A surface that mixes exposed hydrocarbon with carboxylates sets a binder two tasks at once. Nonpolar side chains gain from being covered, whereas acidic ones are costly to take out of water unless they receive a polar partner. The helical face of an acyl carrier protein from Streptosporangiaceae posed this problem for an antibody Fv. All structures and outcomes here came from structure prediction rather than measurement, so real binding may differ.

The target sequence: MPETDQKSFEILARTVHEVAGVPTAAIRRESLLVEDLGLDSLALVEVMYVLEERLNIAVPEESLADVKTVMDLLDLF

The starting Fv: VH: EVQLVESGGGLVQPGRSLRLSCAASGFTFSKNFMHWVRQAPGKGLEWVSGIHDKRIVIGYADSVKGRFTISRDNAKNSLYLQMNSLRAEDTALYYCAKEEFIPSSYGFLMDVWGQGTMVTVSS VL: DIQMTQSPSSVSASVGDRVTITCRATQGINNRLAWYQQKPGKAPKLLIYAASSLQSGVPSRFSGSGSGTDFTLTISSLQPEDFATYYCQQRYSSSYTFGGGTKVEIK

Co-folded model of the target and the binder:
Amino acid sequence: MPETDQKSFEILARTVHEVAGVPTAAIRRESLLVEDLGLDSLALVEVMYVLEERLNIAVPEESLADVKTVMDLLDLF
Amino acid sequence: EVQLVESGGGLVQPGRSLRLSCAASGFTFSKNFMHWVRQAPGKGLEWVSGIHDKRIVIGYADSVKGRFTISRDNAKNSLYLQMNSLRAEDTALYYCAKEEFIPSSYGFLMDVWGQGTMVTVSS
Amino acid sequence: DIQMTQSPSSVSASVGDRVTITCRATQGINNRLAWYQQKPGKAPKLLIYAASSLQSGVPSRFSGSGSGTDFTLTISSLQPEDFATYYCQQRYSSSYTFGGGTKVEIK
């Protein structure tokens, strides 16, 4: 696995934990953000806001419509 | 200087509609969560609704669900509240508020408020 | 919705007194709690965010503490300008609820 992909995953997992309290051990790339991790729309927006800040990347609003899994979210970065 | 100015309040009869506006300046509007908070005369604060920077609605207070609609126009730096089927209980001063993210503490906070626009629903 | 129970509803105090206001949530909200001050005819002013972080420009006599369900705002030595109504607010999930308010009055 590329080192950059693993680092992004680790940042995402930490962010989800810090925003929503989800244990990092429960977070996998195939996890469904809503159904598996329990993120409501507010939590998802907060995670996105923090990720954009940490990774210094702006994600277009239209890209979010198809995001369901952790991997989908990672692919935006 | 960061500023929020509400407008569109007034006296209306029950069952009628009103549209509130909030003009924002002095900050990057498209990067902030925006909220409506109301306060009935002599009463406490009640959150009404919020909308995040991606224009997805955060939610509505149960007392206004199905009747009120929050929206924003990032190009015009404006926040709106469409209020339909107004009731006497909706009588309040309506504040616009900006929510900011503070990275060092992971805090989200309503740091800037407008002065409010008064809505009176009376026969 | 997460309900916020704020107490007391009012307190009479003198300049120099230590004032403590509490706020309790019906479920855990981590540190997602803010405190506001409101004077008659004015918009609320943010004092404390993230339970304990002092907003810029707020005097150090104000402090916040707590996490989870139980939170406290403390004014260490009440000043004349501190007579106002204080509100807590949770910002944890898709709901934002305020406490009922605490009016701090001149004794």

Numbering is sequential along each chain, not by an antibody scheme. Binder residues are marked heavy or light, and all others belong to the target.

At the start, heavy Phe33 and heavy His52 lay against Val45, while heavy Ile58 and light Tyr96 met Leu42. Heavy Phe101, Tyr106 and Phe108, all in CDR-H3, spread over the region around Tyr49 and Val50. Light Arg32 and light Arg91 paired with Glu46, heavy Lys54 with Glu52, and heavy Arg55 with Glu61. Each step was applied to the baseline, meaning the best design so far, and compared with it.

The first step, heavy His52→Phe in CDR-H2, was predicted to bind far better. The histidine had rested only on Val45, whereas the phenylalanine also reached Met48, Tyr49 and Glu61. A larger, nonpolar ring probably suited this mostly hydrophobic patch better than imidazole, whose nitrogens need polar partners. Nearby, heavy Lys54 gave up its salt bridge to Glu52, and heavy Lys31 gained one to Glu61. This design became the baseline.

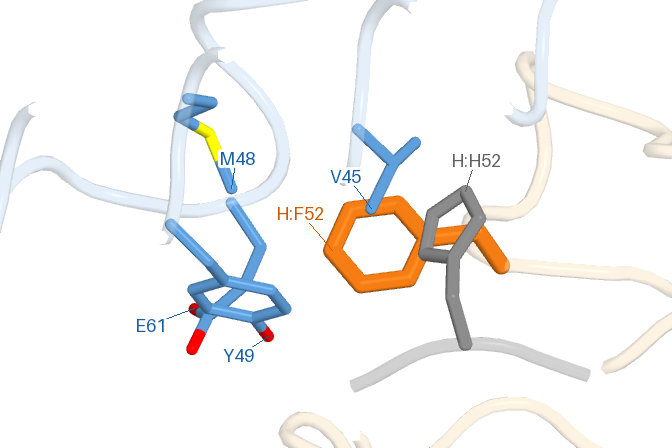
Heavy His52→Phe beside Val45, Met48, Tyr49 and Glu61, with the old side chain in gray, the new in orange and target residues in blue. Here and below, any dashes link polar atoms that lie close in one sampled model; only those that persist from model to model count as bonds in the text.

With heavy Phe33→Leu/light Ser94→Asn, the Fv was predicted to bind better. In CDR-L3, the serine had hydrogen-bonded to Asp40. The asparagine lay against that residue and bonded to Ser41 and the Leu42 backbone, as suits an amide that can both donate and accept. In CDR-H1, the leucine only grazed Leu42 and Val45, which the phenylalanine had covered, but heavy Phe52 now extended to Leu64. Either replacement could have supplied the gain, and both were kept.

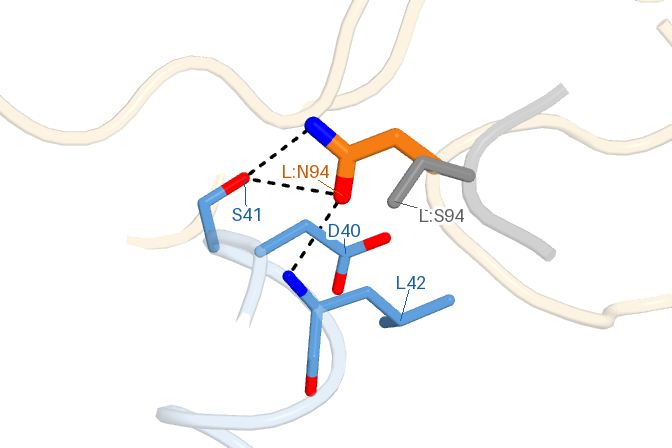
Light Ser94→Asn with Asp40, Ser41 and Leu42.

Light Arg32→Lys/light Arg91→Asn gave a design predicted to bind far worse, and was discarded. Both arginines had formed salt bridges with Glu46. In the altered pose that resulted, the lysine paired with Glu61 and the asparagine found no lasting partner. The two guanidinium groups had probably helped orient the Fv on Glu46, though their separate roles were not resolved.

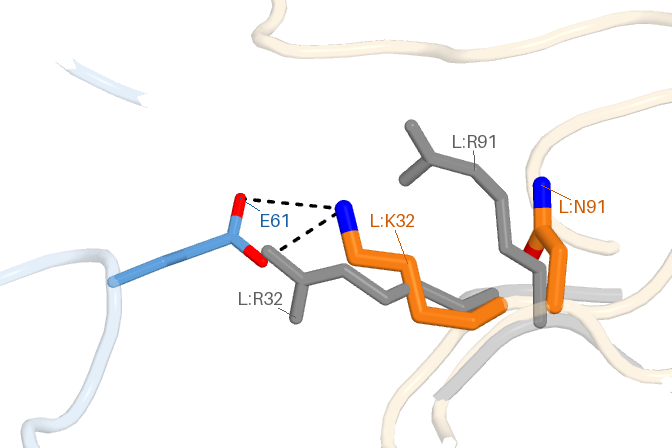
Light Arg32→Lys/light Arg91→Asn with Glu61, the two designs overlaid.

For heavy Leu33→Ile/heavy Ile56→Gly/heavy Tyr106→Ile, predicted binding was far worse, and the baseline stood. The variant could not be placed reliably, so only the old contacts offered clues. Glycine removed the side chain that had covered Leu64 and Ala65, and isoleucine could not reproduce the tyrosine's hydrogen bond to Glu18. Those losses, or the new branching at heavy position 33, might have been responsible.

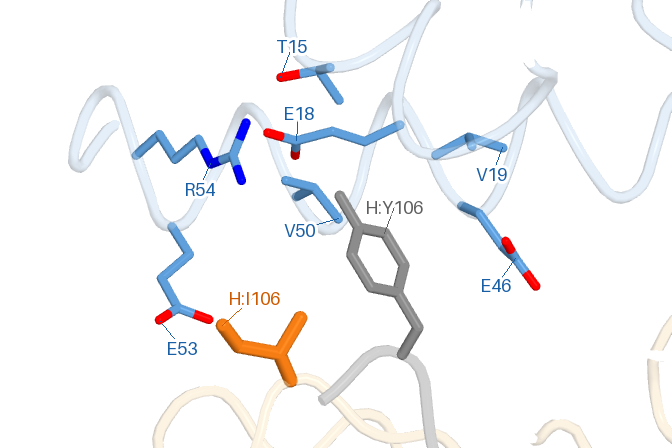
Heavy Tyr106→Ile overlaid on the baseline pose, near Glu18, Val19, Val50 and Glu53.

The step heavy Lys54→Tyr/heavy Leu109→Ile/light Tyr92→His was predicted to bind better. None of the old side chains had held a steady target contact. The new tyrosine brushed Glu62, the histidine brushed Leu42, and the isoleucine made no stable contact. Elsewhere, the heavy Ile58 backbone gained a hydrogen bond to Ser41, heavy Phe101 and Tyr106 settled against Glu53, and heavy Tyr106 left Glu18 and Val19. The direct contacts explained little, so the benefit may have been indirect. All three replacements entered the baseline.

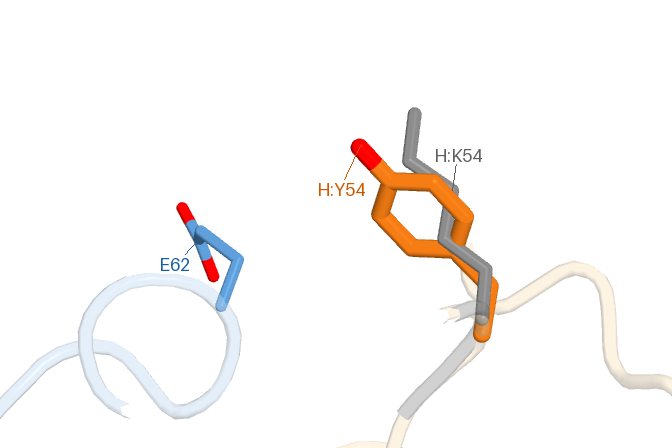
Heavy Lys54→Tyr beside Glu62.

Heavy Ile58→Arg, in CDR-H2, was predicted to bind far worse. The isoleucine had leaned on Leu42 while its backbone bonded to Ser41. The arginine instead formed a salt bridge with Glu46 in a different pose. A long, charged side chain apparently fitted this nonpolar spot poorly, even on an acidic target, and the replacement was dropped.

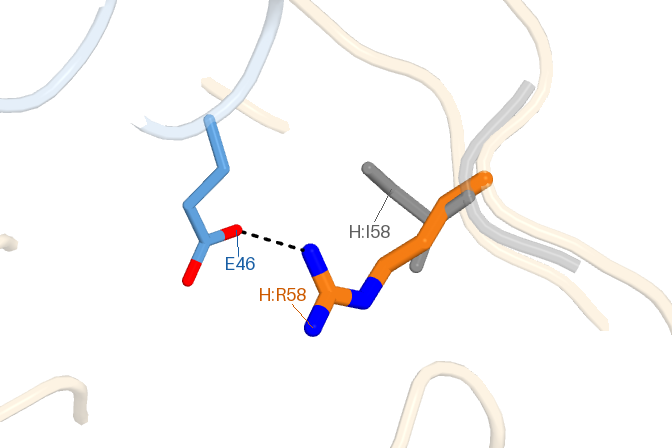
Heavy Ile58→Arg with Glu46, the two designs overlaid.

After heavy Asp53→Val/heavy Arg55→Gly/heavy Ile56→Ser, the Fv was predicted to bind far worse. These CDR-H2 residues had held the stretch from Glu62 to Asp66, with the arginine supplying a salt bridge and the isoleucine nonpolar cover. The pose changed, and all three new residues bonded to Glu46 through their backbones. Losing the side chains that matched the original stretch plausibly freed the loop to settle elsewhere. The baseline was retained.

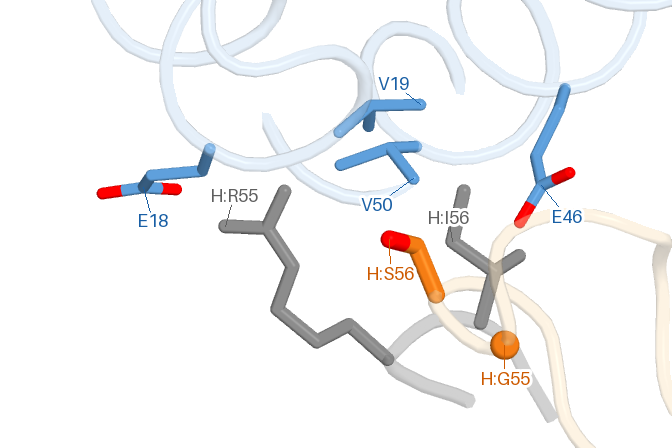
Heavy Arg55→Gly/heavy Ile56→Ser near Val19 and Glu46, the two designs overlaid.

Light Tyr96→Leu, in CDR-L3, led to a prediction of far worse binding and was set aside. The tyrosine had pressed against Leu42, which the leucine scarcely reached. Heavy Leu33 also lost Tyr49, and heavy Ile58 lost its backbone bond to Ser41. Hydrophobicity alone was apparently insufficient here: the reach and flat face of the ring probably supported neighbouring contacts as well.

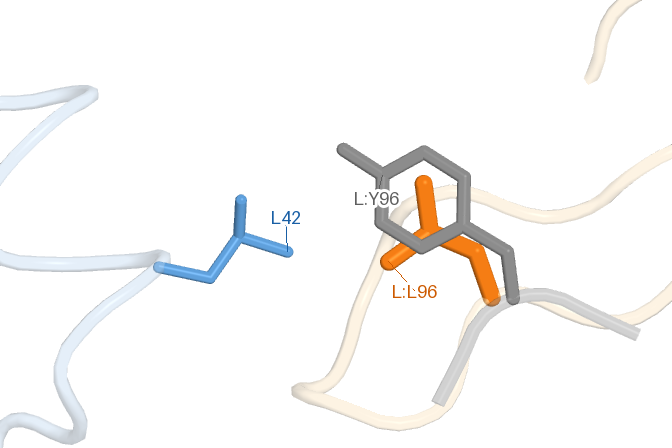
Light Tyr96→Leu beside Leu42.

With heavy Arg55→Asn, the design was predicted to bind far worse. The arginine had paired with Asp66, hydrogen-bonded to the Glu62 backbone and lain along Ala65. The shorter, neutral asparagine kept none of this. Heavy Ile56 also left Ala65, and heavy Asp53 came close to the like charge of Glu61. This single replacement suggested that length and positive charge helped hold CDR-H2 along the acidic edge, and the arginine stayed.

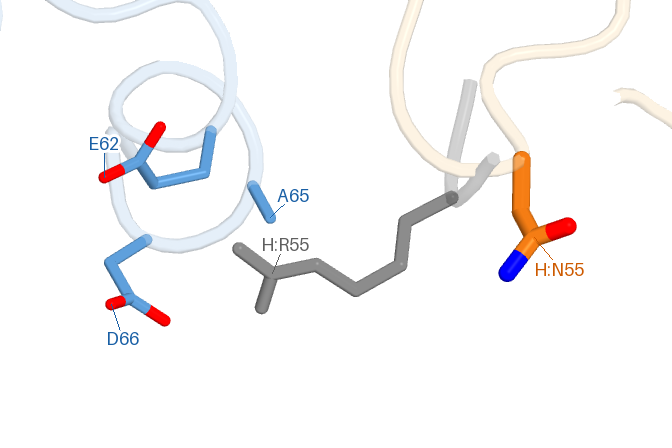
Heavy Arg55→Asn with Glu62, Ala65 and Asp66.

The combination heavy Phe52→Val/heavy Asp53→Arg/light Tyr96→Val was predicted to bind far worse and was rejected. No dependable pose emerged. Valines were probably too short to replace the rings on the Val45 patch and on Leu42, in keeping with the earlier single replacements at both positions. Any effect of reversing the charge beside Glu62 could not be separated out.

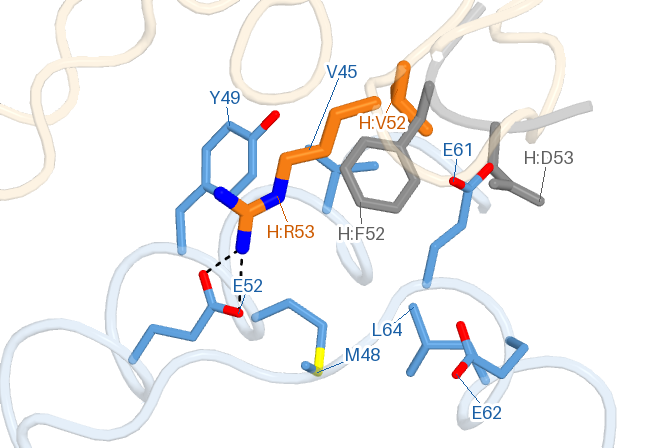
Heavy Phe52→Val/heavy Asp53→Arg with Val45, Met48, Tyr49, Glu61, Glu62 and Leu64.

Heavy Tyr106→Leu was predicted to bind about as well as the baseline. The tyrosine had lain on Val50, Glu53 and Arg54, and the leucine kept Val50 and Glu53. Neither the ring nor its hydroxyl seemed essential in this background, where a medium-sized nonpolar side chain gave enough cover. With no advantage to the leucine, the tyrosine remained.

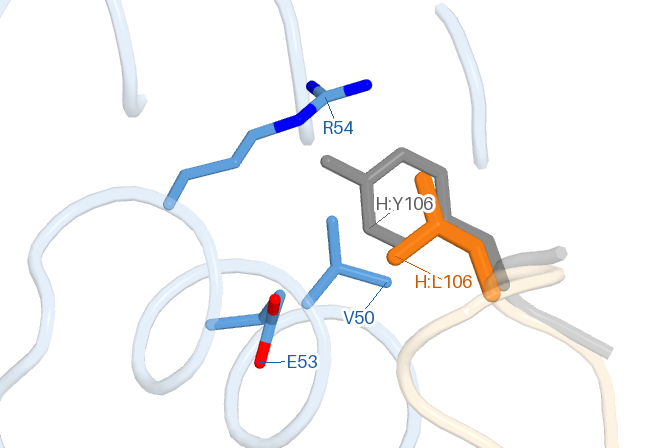
Heavy Tyr106→Leu with Val50, Glu53 and Arg54.

Predicted binding was far worse for heavy Asp53→Tyr/heavy Phe101→Met/light Asn94→Leu, which yielded no trustworthy pose and was not kept. Leucine lacked the amide that had bonded to Ser41 and the Leu42 backbone. Flexible methionine replaced a rigid ring on Tyr49, Val50 and Glu53, and tyrosine added bulk beside Glu62. Any of these could have contributed.

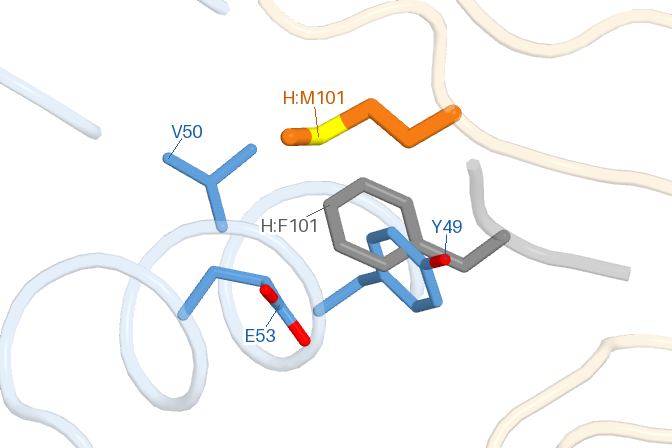
Heavy Phe101→Met with Tyr49, Val50 and Glu53.

The pair heavy Asp53→Glu/heavy Phe108→Trp was predicted to bind far worse, despite conserving chemical class. The aspartate had touched Glu62, and the phenylalanine had fitted against Glu46 and Tyr49. A longer acid might have met more repulsion, or the indole might have crowded its site. Without a credible pose neither idea could be checked, and the baseline held.

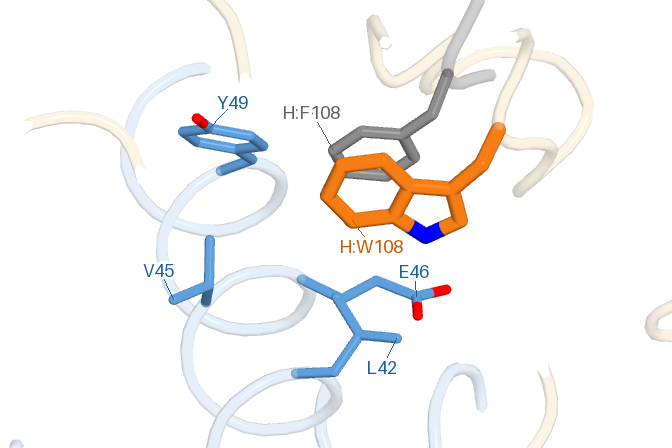
Heavy Phe108→Trp with Leu42, Val45, Glu46 and Tyr49.

Heavy Phe52→Ile/heavy Tyr106→Asp/light His92→Gly produced a variant predicted to bind far worse, with its placement uncertain. Isoleucine probably could not span the patch from Val45 to Leu64 as the ring had. Aspartate brought negative charge to a position that had touched Val50 and Glu53, while glycine removed only a marginal contact with Leu42. The first two seemed the likelier causes, and none was carried forward.

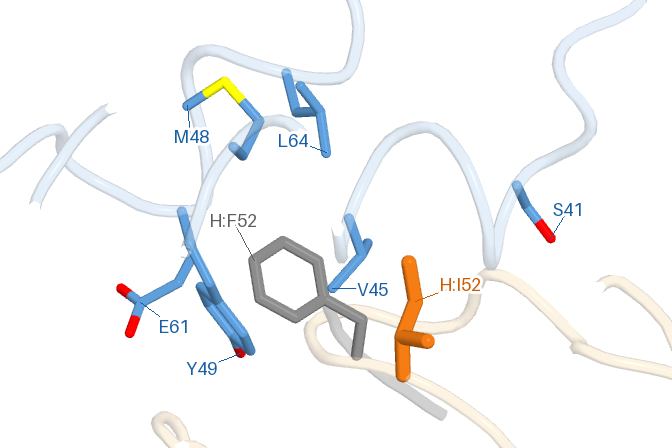
Heavy Phe52→Ile with Val45, Met48, Tyr49, Glu61 and Leu64.

With heavy Asp53→Asn/heavy Ile58→Leu, the Fv was predicted to bind worse. The asparagine touched Glu61 rather than Glu62, and heavy Asn74 gained a hydrogen bond to Glu61. The leucine still met Leu42, but the backbone bond to Ser41 disappeared. A small shift of CDR-H2 may have outweighed any benefit from removing a negative charge, and both replacements were dropped.

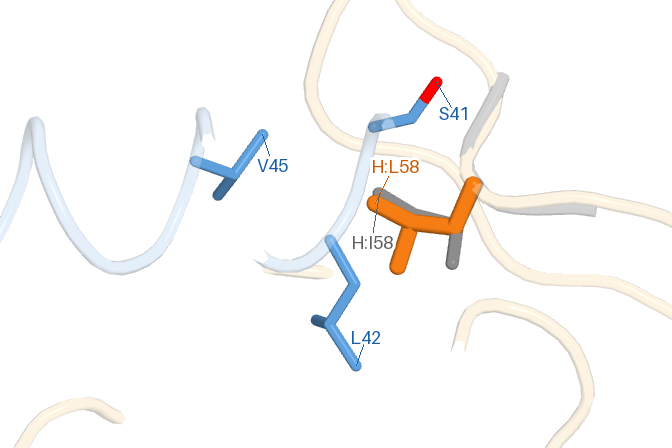
Heavy Ile58→Leu with Ser41, Leu42 and Val45.

Heavy Ile56→Met was predicted to bind worse and was not adopted. The isoleucine had covered Leu64 and Ala65, whereas the methionine kept Leu64 and exchanged Ala65 for Ser41. Heavy Ile58 lost its backbone bond to Ser41, and new contacts from heavy Ser30 and Lys31 apparently did not compensate. The compact, branched side chain probably seated the loop better.

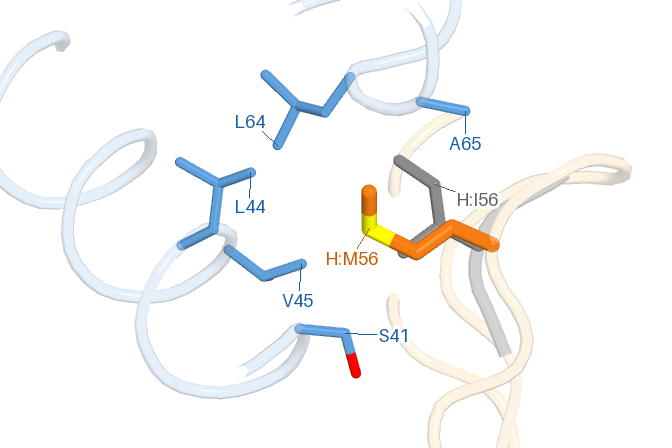
Heavy Ile56→Met with Ser41, Leu64 and Ala65.

The best design overall was therefore the baseline from the fifth step, carrying heavy Phe33→Leu/His52→Phe/Lys54→Tyr/Leu109→Ile and light Tyr92→His/Ser94→Asn. It had a confidently modelled interface and was predicted to bind far better than the starting Fv.

Its sequence: VH: EVQLVESGGGLVQPGRSLRLSCAASGFTFSKNLMHWVRQAPGKGLEWVSGIFDYRIVIGYADSVKGRFTISRDNAKNSLYLQMNSLRAEDTALYYCAKEEFIPSSYGFIMDVWGQGTMVTVSS VL: DIQMTQSPSSVSASVGDRVTITCRATQGINNRLAWYQQKPGKAPKLLIYAASSLQSGVPSRFSGSGSGTDFTLTISSLQPEDFATYYCQQRHSNSYTFGGGTKVEIK

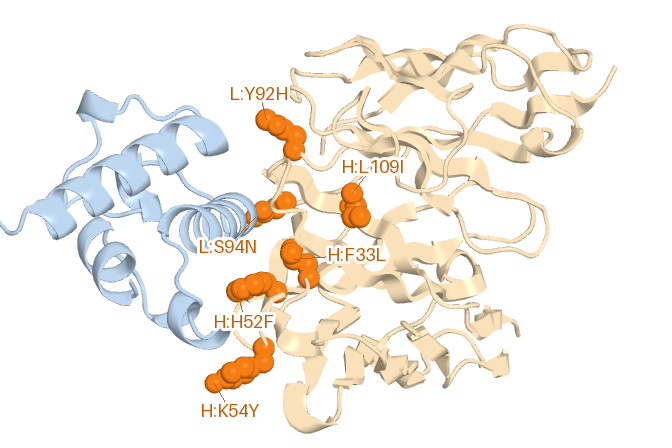
The final complex, with the target in pale blue, the binder in pale orange and side chains that differ from the start as orange spheres.

The predictions favored close nonpolar cover of the site's centre, with polar partners around it. Single replacements gave the clearest support: phenylalanine at heavy 52 over Val45, Met48 and Tyr49, tyrosine at light 96 and isoleucine at heavy 58 against Leu42, isoleucine at heavy 56 over Leu64 and Ala65, and arginine at heavy 55 for Asp66. Combined replacements suggested, less firmly, keeping arginines at light 32 and 91 for Glu46, asparagine at light 94 beside Ser41, and phenylalanines at heavy 101 and 108 against Tyr49. Heavy 106 accepted either tyrosine or leucine over Val50. Every variant that altered heavy Asp53 fared worse, but always alongside other changes, so its own role remained open.

The predictions disfavored shrinking the rings at heavy 52 and light 96, removing the arginines that paired with target acids, and shifting CDR-H2 out of its backbone bond with Ser41. They also disfavored a charge at heavy 58: even on this acidic target, positive charge appeared useful where it met a carboxylate without displacing nonpolar packing.